# A nanobody against a phage tail assembly chaperone

The starting nanobody sat across a helical face of its target, the phage tail assembly chaperone protein (E, or 41 or 14) from Pseudomonadota, with CDR3 reaching toward the target's N-terminal strand.

Target sequence: MNNNDMPTIELDYPIIRGTGDKAKEIKEFTLRRPMGGDLRGQSLIDISMAKVDALAVVLPRISNPVIHEHEVKNMDAADLMDVGLTIASFFTKAKHQLQAETAAIPTV

Starting nanobody: QVQLQESGGGLVQAGGSLRLSCAASGSISNILYMGWYRQAPGKQREFVAISGILVDFYAGSVKGRFTISRDNAKNTVYLQMNSLEPEDTAVYYCNVKIFHKKYWGQGTQVTVSA

Computed backbone of the complex, before any changes:
């Protein structure tokens, strides 16, 4: 089984869709392994550093249920860090490029 | 199930150093990241440092004073805490993500006296 291919993000701060009595919570979602097309136009280091603009492009492409761009931009910083760290775990097969770029240490 | 064992906390004078350890055991397959949060009395839990596969992150308040490192053979994360200040006083919690689950330690007390 490919359990390592679809990690789960458990949100500390659920995404609310809709208003009033019809509001729904997204409490978690899974990520599939991104392919080159999913990463198009984005820096792998920006994704790994949990930069919101990069995650807002990639997350809608690989999440189930789909997490929309505006929802990523409103996501709690702790959840964004979890997302970025989790996506970066897929980059082990692209190790030569990313290993050379691990000097950056962003502040959350 | 996964168990986390934290150690290395204690009482230290300002300017001193401590090294925290957190060892993960049990059903360990693929650790995606390991790190530390802390909670002072009456405050919310706050991020300290996290070591991912490719990058490490530090809170601004500890950058340059704290160093995170991992021993992947032992499934253990370390936090070297130098130049400690009274405001670093808190319970420090180990945080580990394995595949789709986050695990938290029970916490270890760090107390920095003036």
């Amino acid at each position: 089984m490919n359990n390592n291919d679809m990690p789960t993000i458990e949100l500390d701060y659920p995404i609310i869709r809709g208003t009033g009595d019809k509001a729904k919570e997204i409490k978690e979602f899974t990520l599939r392994r991104p392919m080159g097309g999913d990463l198009r136009g984005q820096s792998l280091i920006d994704i790994s550093m949990a930069k919101v603009d990069a995650l807002a492009v990639v997350l809608p492409r690989i999440s189930n249920p789909v997490i929309h761009e505006h929802e990523v931009k409103n996501m709690d910083a702790a959840d964004l860090m979890d997302v970025g760290l989790t996506i970066a775990s897929f980059f082990t097969k692209a190790k030569h490029q990313l290993q050379a770029e691990t000097a950056a240490i962003p502040t959350v | 199930q996964v168990q986390l064992q934290e150690s290395g906390g204690g009482l230290v004078q300002a300017g001193g150093s401590l090294r925290l350890s957190c060892a993960a055991s049990g059903s360990i397959s693929n650790i995606l990241y390991m790190g530390w949060y802390r909670q002072a009395p009456g405050k919310q839990r706050e991020f300290v440092a996290i070591s991912g596969i490719l990058v490490d992150f530090y809170a601004g308040s500890v950058k340059g004073r704290f160093t995170i490192s991992r021993d992947n053979a032992k499934n253990t994360v370390y936090l070297q805490m130098n130049s400690l200040e009274p405001e670093d006083t808190a319970v420090y919690y180990c945080n580990v993500k394995i595949f789709h689950k986050k695990y938290w330690g029970q916490g270890t007390q760090v107390t920095v006296s003036a």

Numbering is sequential along each chain rather than by an antibody scheme. CDR1 met the target's Asp82, Leu85 and Ser89, CDR2 laid hydrophobic side chains around target Met49, Leu85 and Phe91, and CDR3 lysines paired with target Asp12 and Asp82.

All structures, and all gains or losses in binding, were computed rather than measured. Every mutation was in the nanobody, and each candidate was built from and compared with the running best, initially the starting design.

## p.Lys97Leu

Lys97 in CDR3 formed a salt bridge with target Asp82 and hydrogen bonds to Thr86 and the Thr8 backbone. Leucine was expected to reduce affinity sharply. No reliable pose emerged, probably because a hydrocarbon side chain can satisfy none of those polar partners.

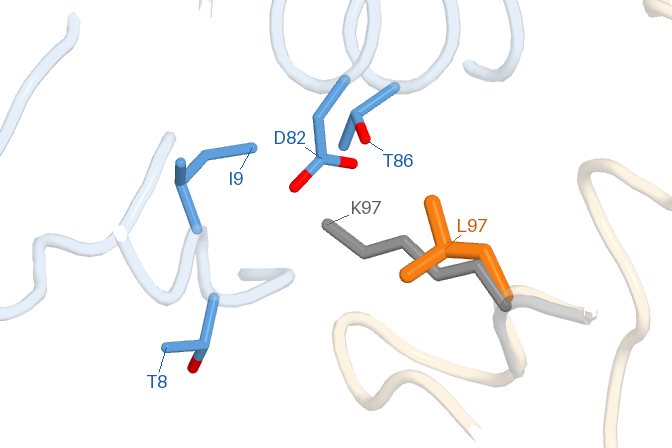
p.Lys97Leu laid onto the earlier pose near target Thr8, Asp82 and Thr86, with the old side chain gray, the new one orange and target residues blue. Each close-up shows one of several predicted models, with close polar atoms joined by dashes; the text counts only contacts that most of the models share.

## p.Val55Asn

Val55 in CDR2 rested against target Ser48. With asparagine, predicted affinity was essentially unchanged. The pose shifted and Asn55 found no lasting partner, suggesting that the valine contact was worth little. Valine stayed.

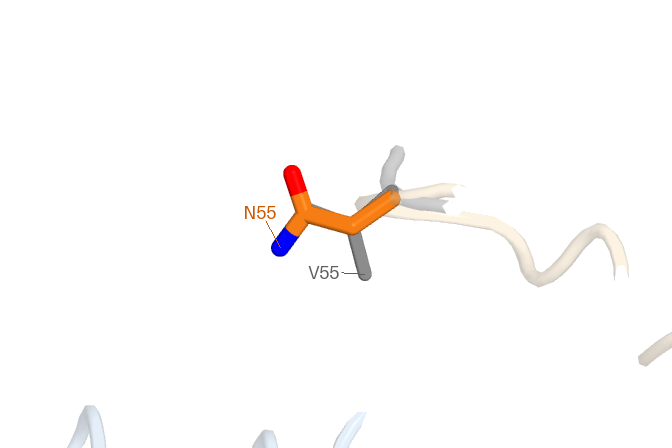
p.Val55Asn, with the old binder laid onto the new pose and no target residue close enough to draw.

## p.Lys102Val

Lys102 in CDR3 bridged to target Asp12 and Asp82. The valine candidate was less likely to bind, by the model. Its placement was uncertain, plausibly because two acidic groups had lost a counter-charge.

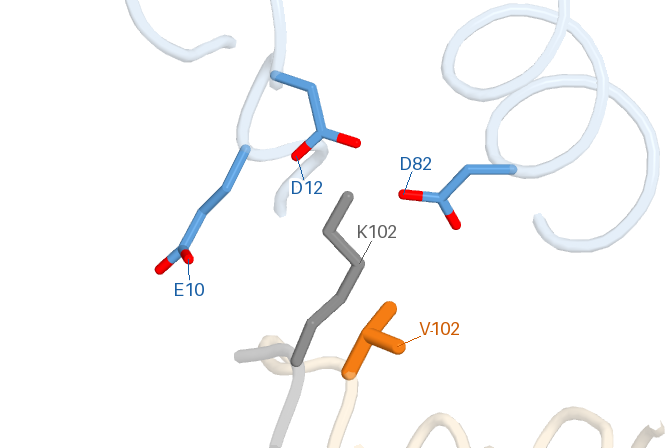
p.Lys102Val beside target Glu10, Asp12 and Asp82.

## p.Phe57Asp

Phe57 in CDR2 lay against target Met49 and Leu85. Aspartate lowered the expected affinity. No dependable pose was found, and burying a carboxylate against those hydrophobic side chains would presumably be costly.

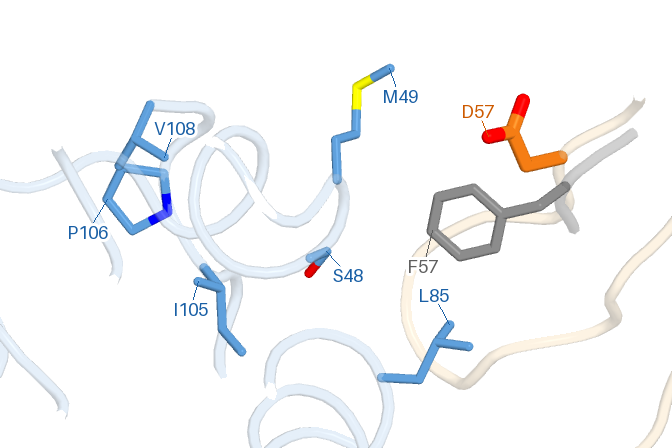
p.Phe57Asp near target Ser48, Met49 and Leu85.

## p.Tyr33Asn

Tyr33 in CDR1 hydrogen-bonded to target Asp82 and pressed against both Asp82 and Leu85. Asparagine made binding far less likely, by the model. The complex was poorly defined; an amide can donate a hydrogen bond, but probably lacked the ring's reach and surface.

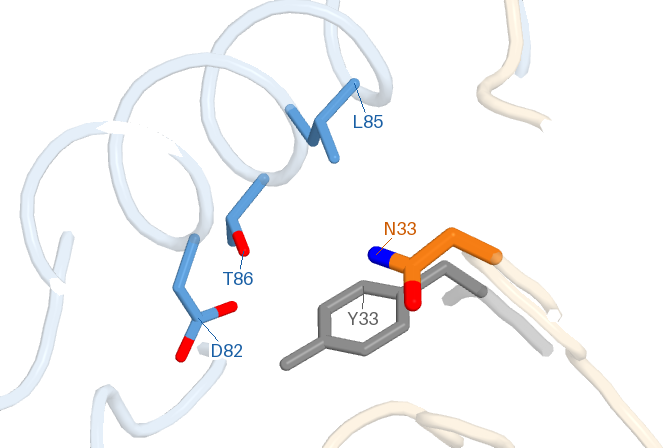
p.Tyr33Asn beside target Asp82, Leu85 and Thr86.

## p.Tyr33Arg/p.Tyr58Trp

This candidate replaced the same tyrosine over target Asp82 and Leu85, together with CDR2's Tyr58, which had no regular contact. A large loss of affinity was predicted, with no credible pose. Arginine might pair with Asp82 yet cover Leu85 poorly, although the two mutations could not be separated.

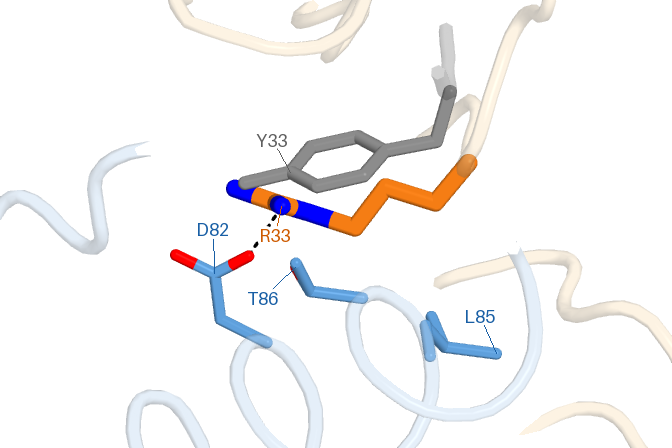
p.Tyr33Arg beside target Asp82, Leu85 and Thr86.

## p.Ala59Gly

Ala59 in CDR2 made no persistent contact with the target. Glycine left the candidate about as likely to bind, by the model. The pose moved, but glycine also lacked a partner, so the methyl group seemed unimportant. Alanine was retained.

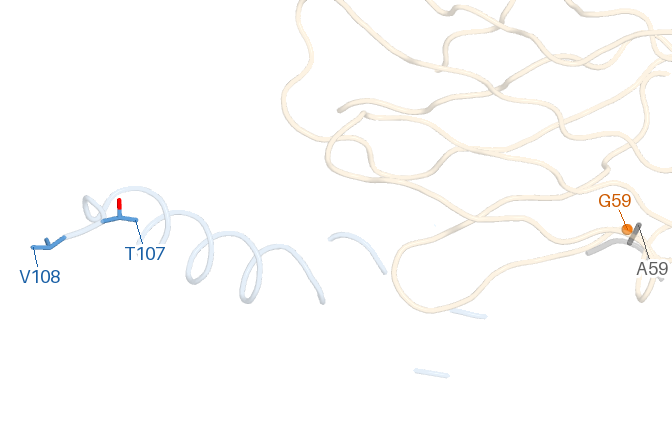
p.Ala59Gly near target Thr107 and Val108.

## p.Tyr33Ile/p.Val55Ala

Here Tyr33, on target Asp82 and Leu85, changed along with Val55, on target Ser48. The pair was expected to reduce affinity greatly, and the nanobody could not be placed reliably. Isoleucine cannot hydrogen-bond to Asp82 through its side chain, a likely cause, though alanine may have contributed.

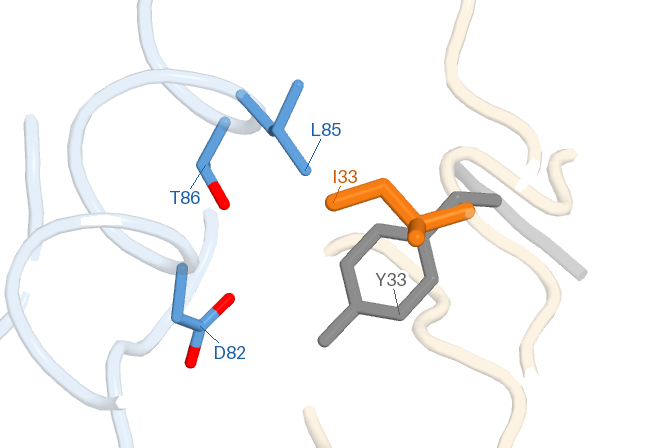
p.Tyr33Ile beside target Asp82, Leu85 and Thr86.

## p.Lys97Tyr

Lys97, which linked target Thr8, Asp82 and Thr86, now became tyrosine. By the model, this candidate was much less likely to bind. It had no convincing pose, suggesting that a hydroxyl on a rigid ring could not replace a flexible, charged amine.

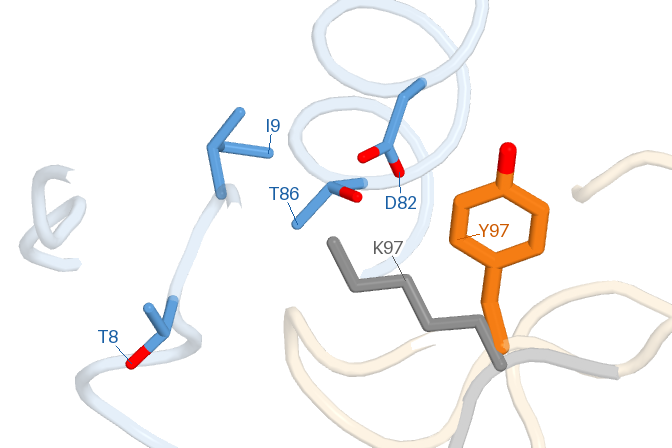
p.Lys97Tyr laid onto the earlier pose near target Thr8, Asp82 and Thr86.

## p.Tyr33His

Histidine put a different ring where Tyr33 had met target Asp82 and Leu85. Expected affinity fell, though less steeply than with asparagine. The pose was again uncertain; the smaller, more polar ring may have covered Leu85 inadequately.

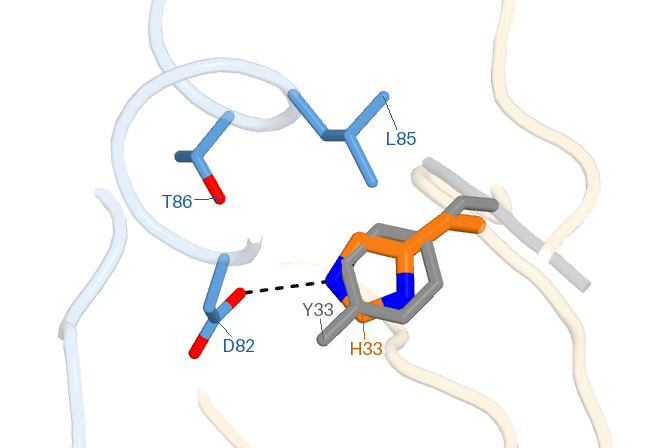
p.Tyr33His beside target Asp82, Leu85 and Thr86.

## p.Leu32Ile/p.Tyr33Trp

Two CDR1 neighbours changed together: Leu32, which touched target Ser89, and Tyr33, over target Asp82 and Leu85. The pair was expected to enhance affinity and became the running best.

Trp33 kept the hydrogen bond and both packing partners, while Ile32 touched Thr86 as well as Ser89. The nanobody's Leu54 traded target Phe91 for Ser48, Lys97 settled against Asp82, and His100 gained a hydrogen bond to the Thr8 backbone. A broader ring that still donates a hydrogen bond plausibly fitted better, but this candidate alone could not divide the credit.

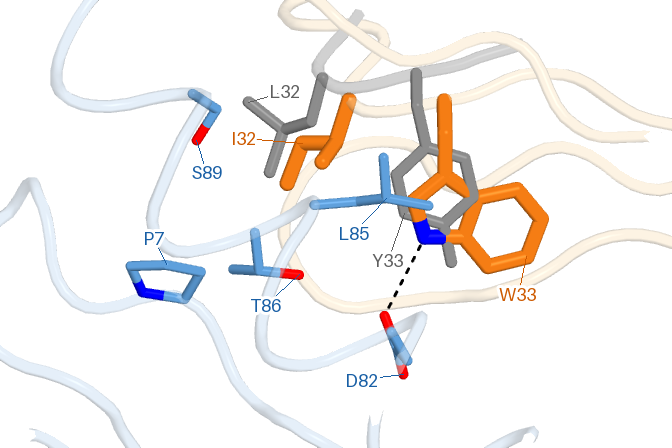
p.Leu32Ile/p.Tyr33Trp near target Asp82, Leu85, Thr86 and Ser89.

## p.Asn30Phe

Asn30 in CDR1 had no consistent target partner. With phenylalanine the nanobody was more likely to bind, by the model, and the mutation was carried forward.

The ring only grazed target Ser89, too little to explain the gain. Elsewhere, nanobody Ile50 reached target Met81, Leu54 regained Phe91, and Phe99 formed a backbone-to-backbone hydrogen bond with Thr8, so the benefit may have been indirect.

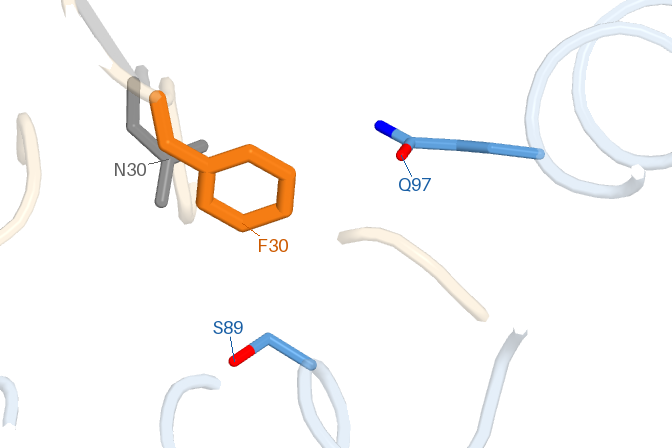
p.Asn30Phe near target Ser89 and Gln97.

## p.Trp33Tyr

Trp33, bonded to target Asp82 and lying on Leu85, reverted to tyrosine. This was expected to reduce affinity, so tryptophan stayed.

Tyrosine kept the same partners, but the pose shifted. Lys97 regained its hydrogen bond to target Thr86 while losing its packing on Asp82, and Phe99 and Lys102 lost hydrogen bonds to the backbone of target Thr8 and Glu10. The larger ring apparently helped hold CDR3 against that strand.

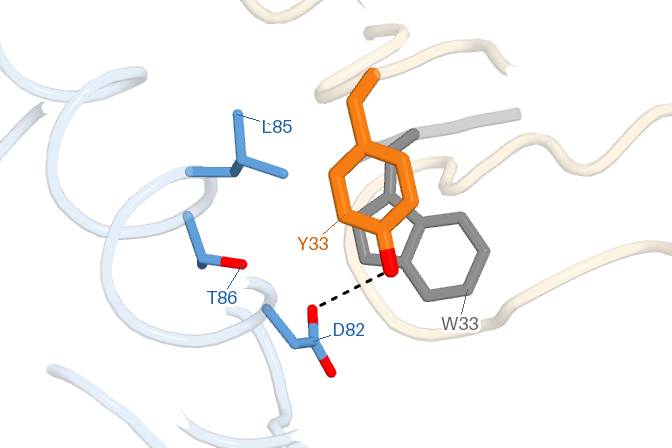
p.Trp33Tyr beside target Asp82, Leu85 and Thr86.

## p.Tyr58Arg

Tyr58 still had no stable contact with the target. Arginine made no appreciable difference to predicted affinity and was not kept. It found no partner either, consistent with a position outside the interface.

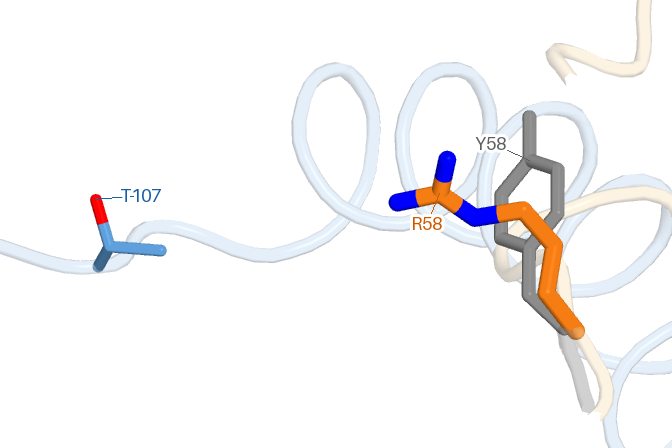
p.Tyr58Arg near target Thr107.

## p.Val55Tyr

By now Val55 touched both Ser48 and Met49 of the target. Tyrosine made binding less likely, by the model. It met the same two residues in a shifted pose, so the contacts offered no clear explanation; its bulk may have disturbed the fit.

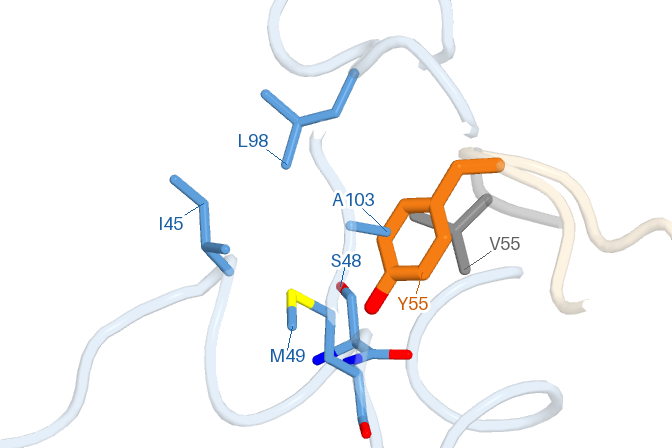
p.Val55Tyr near target Ser48 and Met49, with the old binder laid onto the new pose.

## p.Lys97Arg/p.Phe99Leu

In CDR3, Lys97 held target Asp82 and the Thr8 backbone, while Phe99 covered target Asp5, Met6 and Pro7 and paired its backbone with Thr8. Changing both was expected to reduce affinity severely. No trustworthy pose remained. Arginine preserved the charge but might have been too bulky, although this candidate alone could not assign the loss.

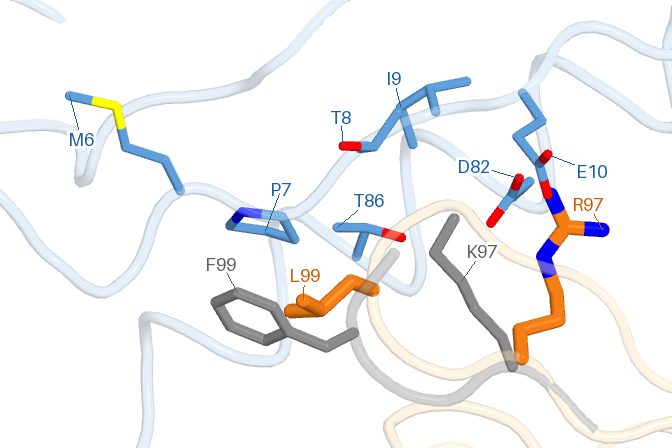
p.Lys97Arg/p.Phe99Leu laid onto the earlier pose near target Met6, Pro7, Thr8 and Asp82.

## p.Ile32Leu

Ile32, resting on target Thr86, reverted to leucine. The candidate was less likely to bind, by the model, and isoleucine stayed.

In a shifted pose, leucine merely brushed target Met1, Pro7, Thr86 and Ser89, and Phe99 lost its backbone bond to Thr8. The β-branched side chain probably seated CDR1 better. Together, the reversions indicated that Ile32 and Trp33 each contributed in this background.

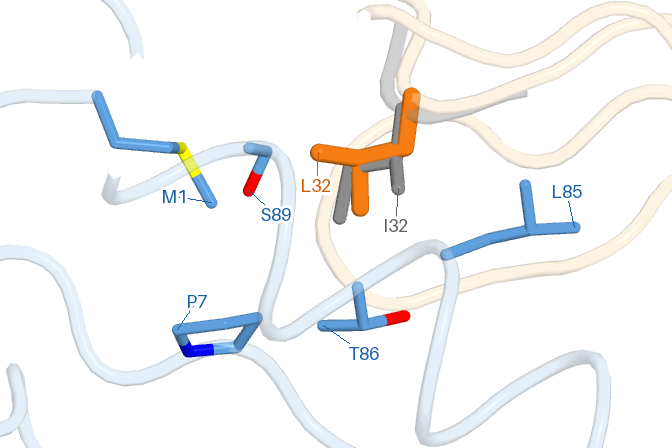
p.Ile32Leu near target Met1, Pro7, Thr86 and Ser89.

## p.Phe99Leu

Phe99, lying across target Asp5, Met6 and Pro7, now changed on its own. Leucine was expected to enhance affinity, giving a new running best.

The pose adjusted, and Leu99 gave up Met6 but kept Asp5, Pro7 and the backbone bond to Thr8. A smaller side chain may have sat more comfortably against this loop. The result also pointed to arginine as the cause of the loss in p.Lys97Arg/p.Phe99Leu.

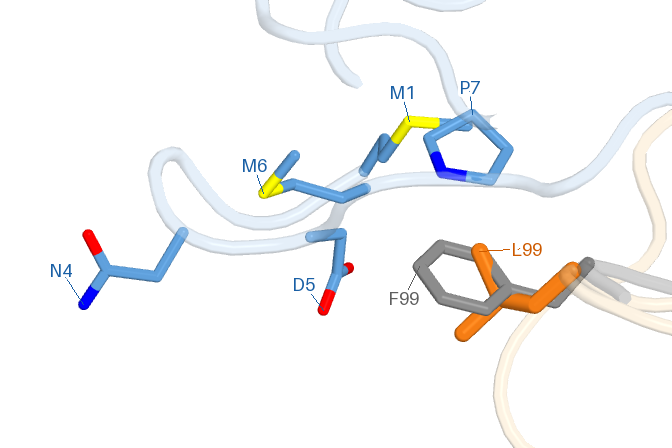
p.Phe99Leu near target Asp5, Met6 and Pro7.

## p.Lys101His

Lys101 in CDR3 made only glancing contact with target Glu10. Histidine was expected to leave affinity about the same and was not adopted. It hydrogen-bonded to Glu10, and Lys102 also packed against that residue, but losing a positive charge near the acid may have offset these gains.

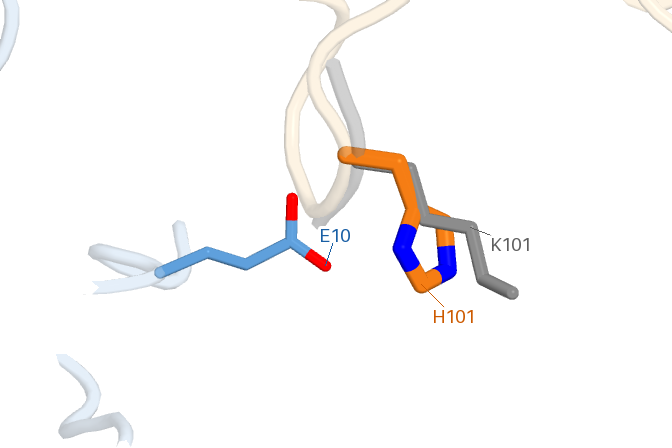
p.Lys101His beside target Glu10.

## The resulting design

The overall best carried p.Asn30Phe/p.Leu32Ile/p.Tyr33Trp/p.Phe99Leu. By the model it was far more likely to bind than the starting nanobody, and its interface was predicted with confidence.

Final nanobody: QVQLQESGGGLVQAGGSLRLSCAASGSISFIIWMGWYRQAPGKQREFVAISGILVDFYAGSVKGRFTISRDNAKNTVYLQMNSLEPEDTAVYYCNVKILHKKYWGQGTQVTVSA

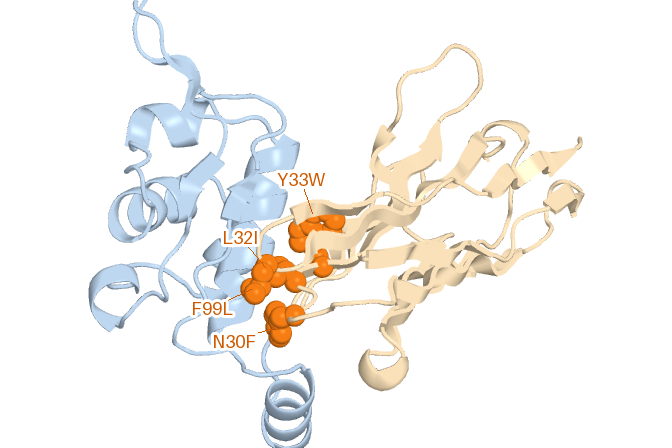
The final complex, with the target pale blue, the nanobody pale orange and side chains that differ from the start as orange spheres.

## What this target wants

The predictions favored an interface centred on target Asp82 and Leu85. Nanobody position 33 needed a large aromatic hydrogen-bond donor, preferably tryptophan, with isoleucine beside it on target Thr86. Position 97 needed lysine to link Asp82 with the Thr8 backbone, and Lys102 supplied a second positive charge at target Asp12.

Around that core, the predictions favored hydrophobic side chains: Phe57 over target Met49, Met81 and Leu85, Phe30 finally resting on target Met1, and Leu99 against Pro7. Backbone hydrogen bonds from CDR3 to the strand at target Thr8 and Glu10 accompanied the better designs. Positions 58, 59 and 101 tolerated the single mutations tried.

The changes to avoid, on these predictions, were small or non-aromatic residues at 33, replacing Lys97 even with arginine, removing the charge at 102, an acid at 57 and a bulky ring at 55.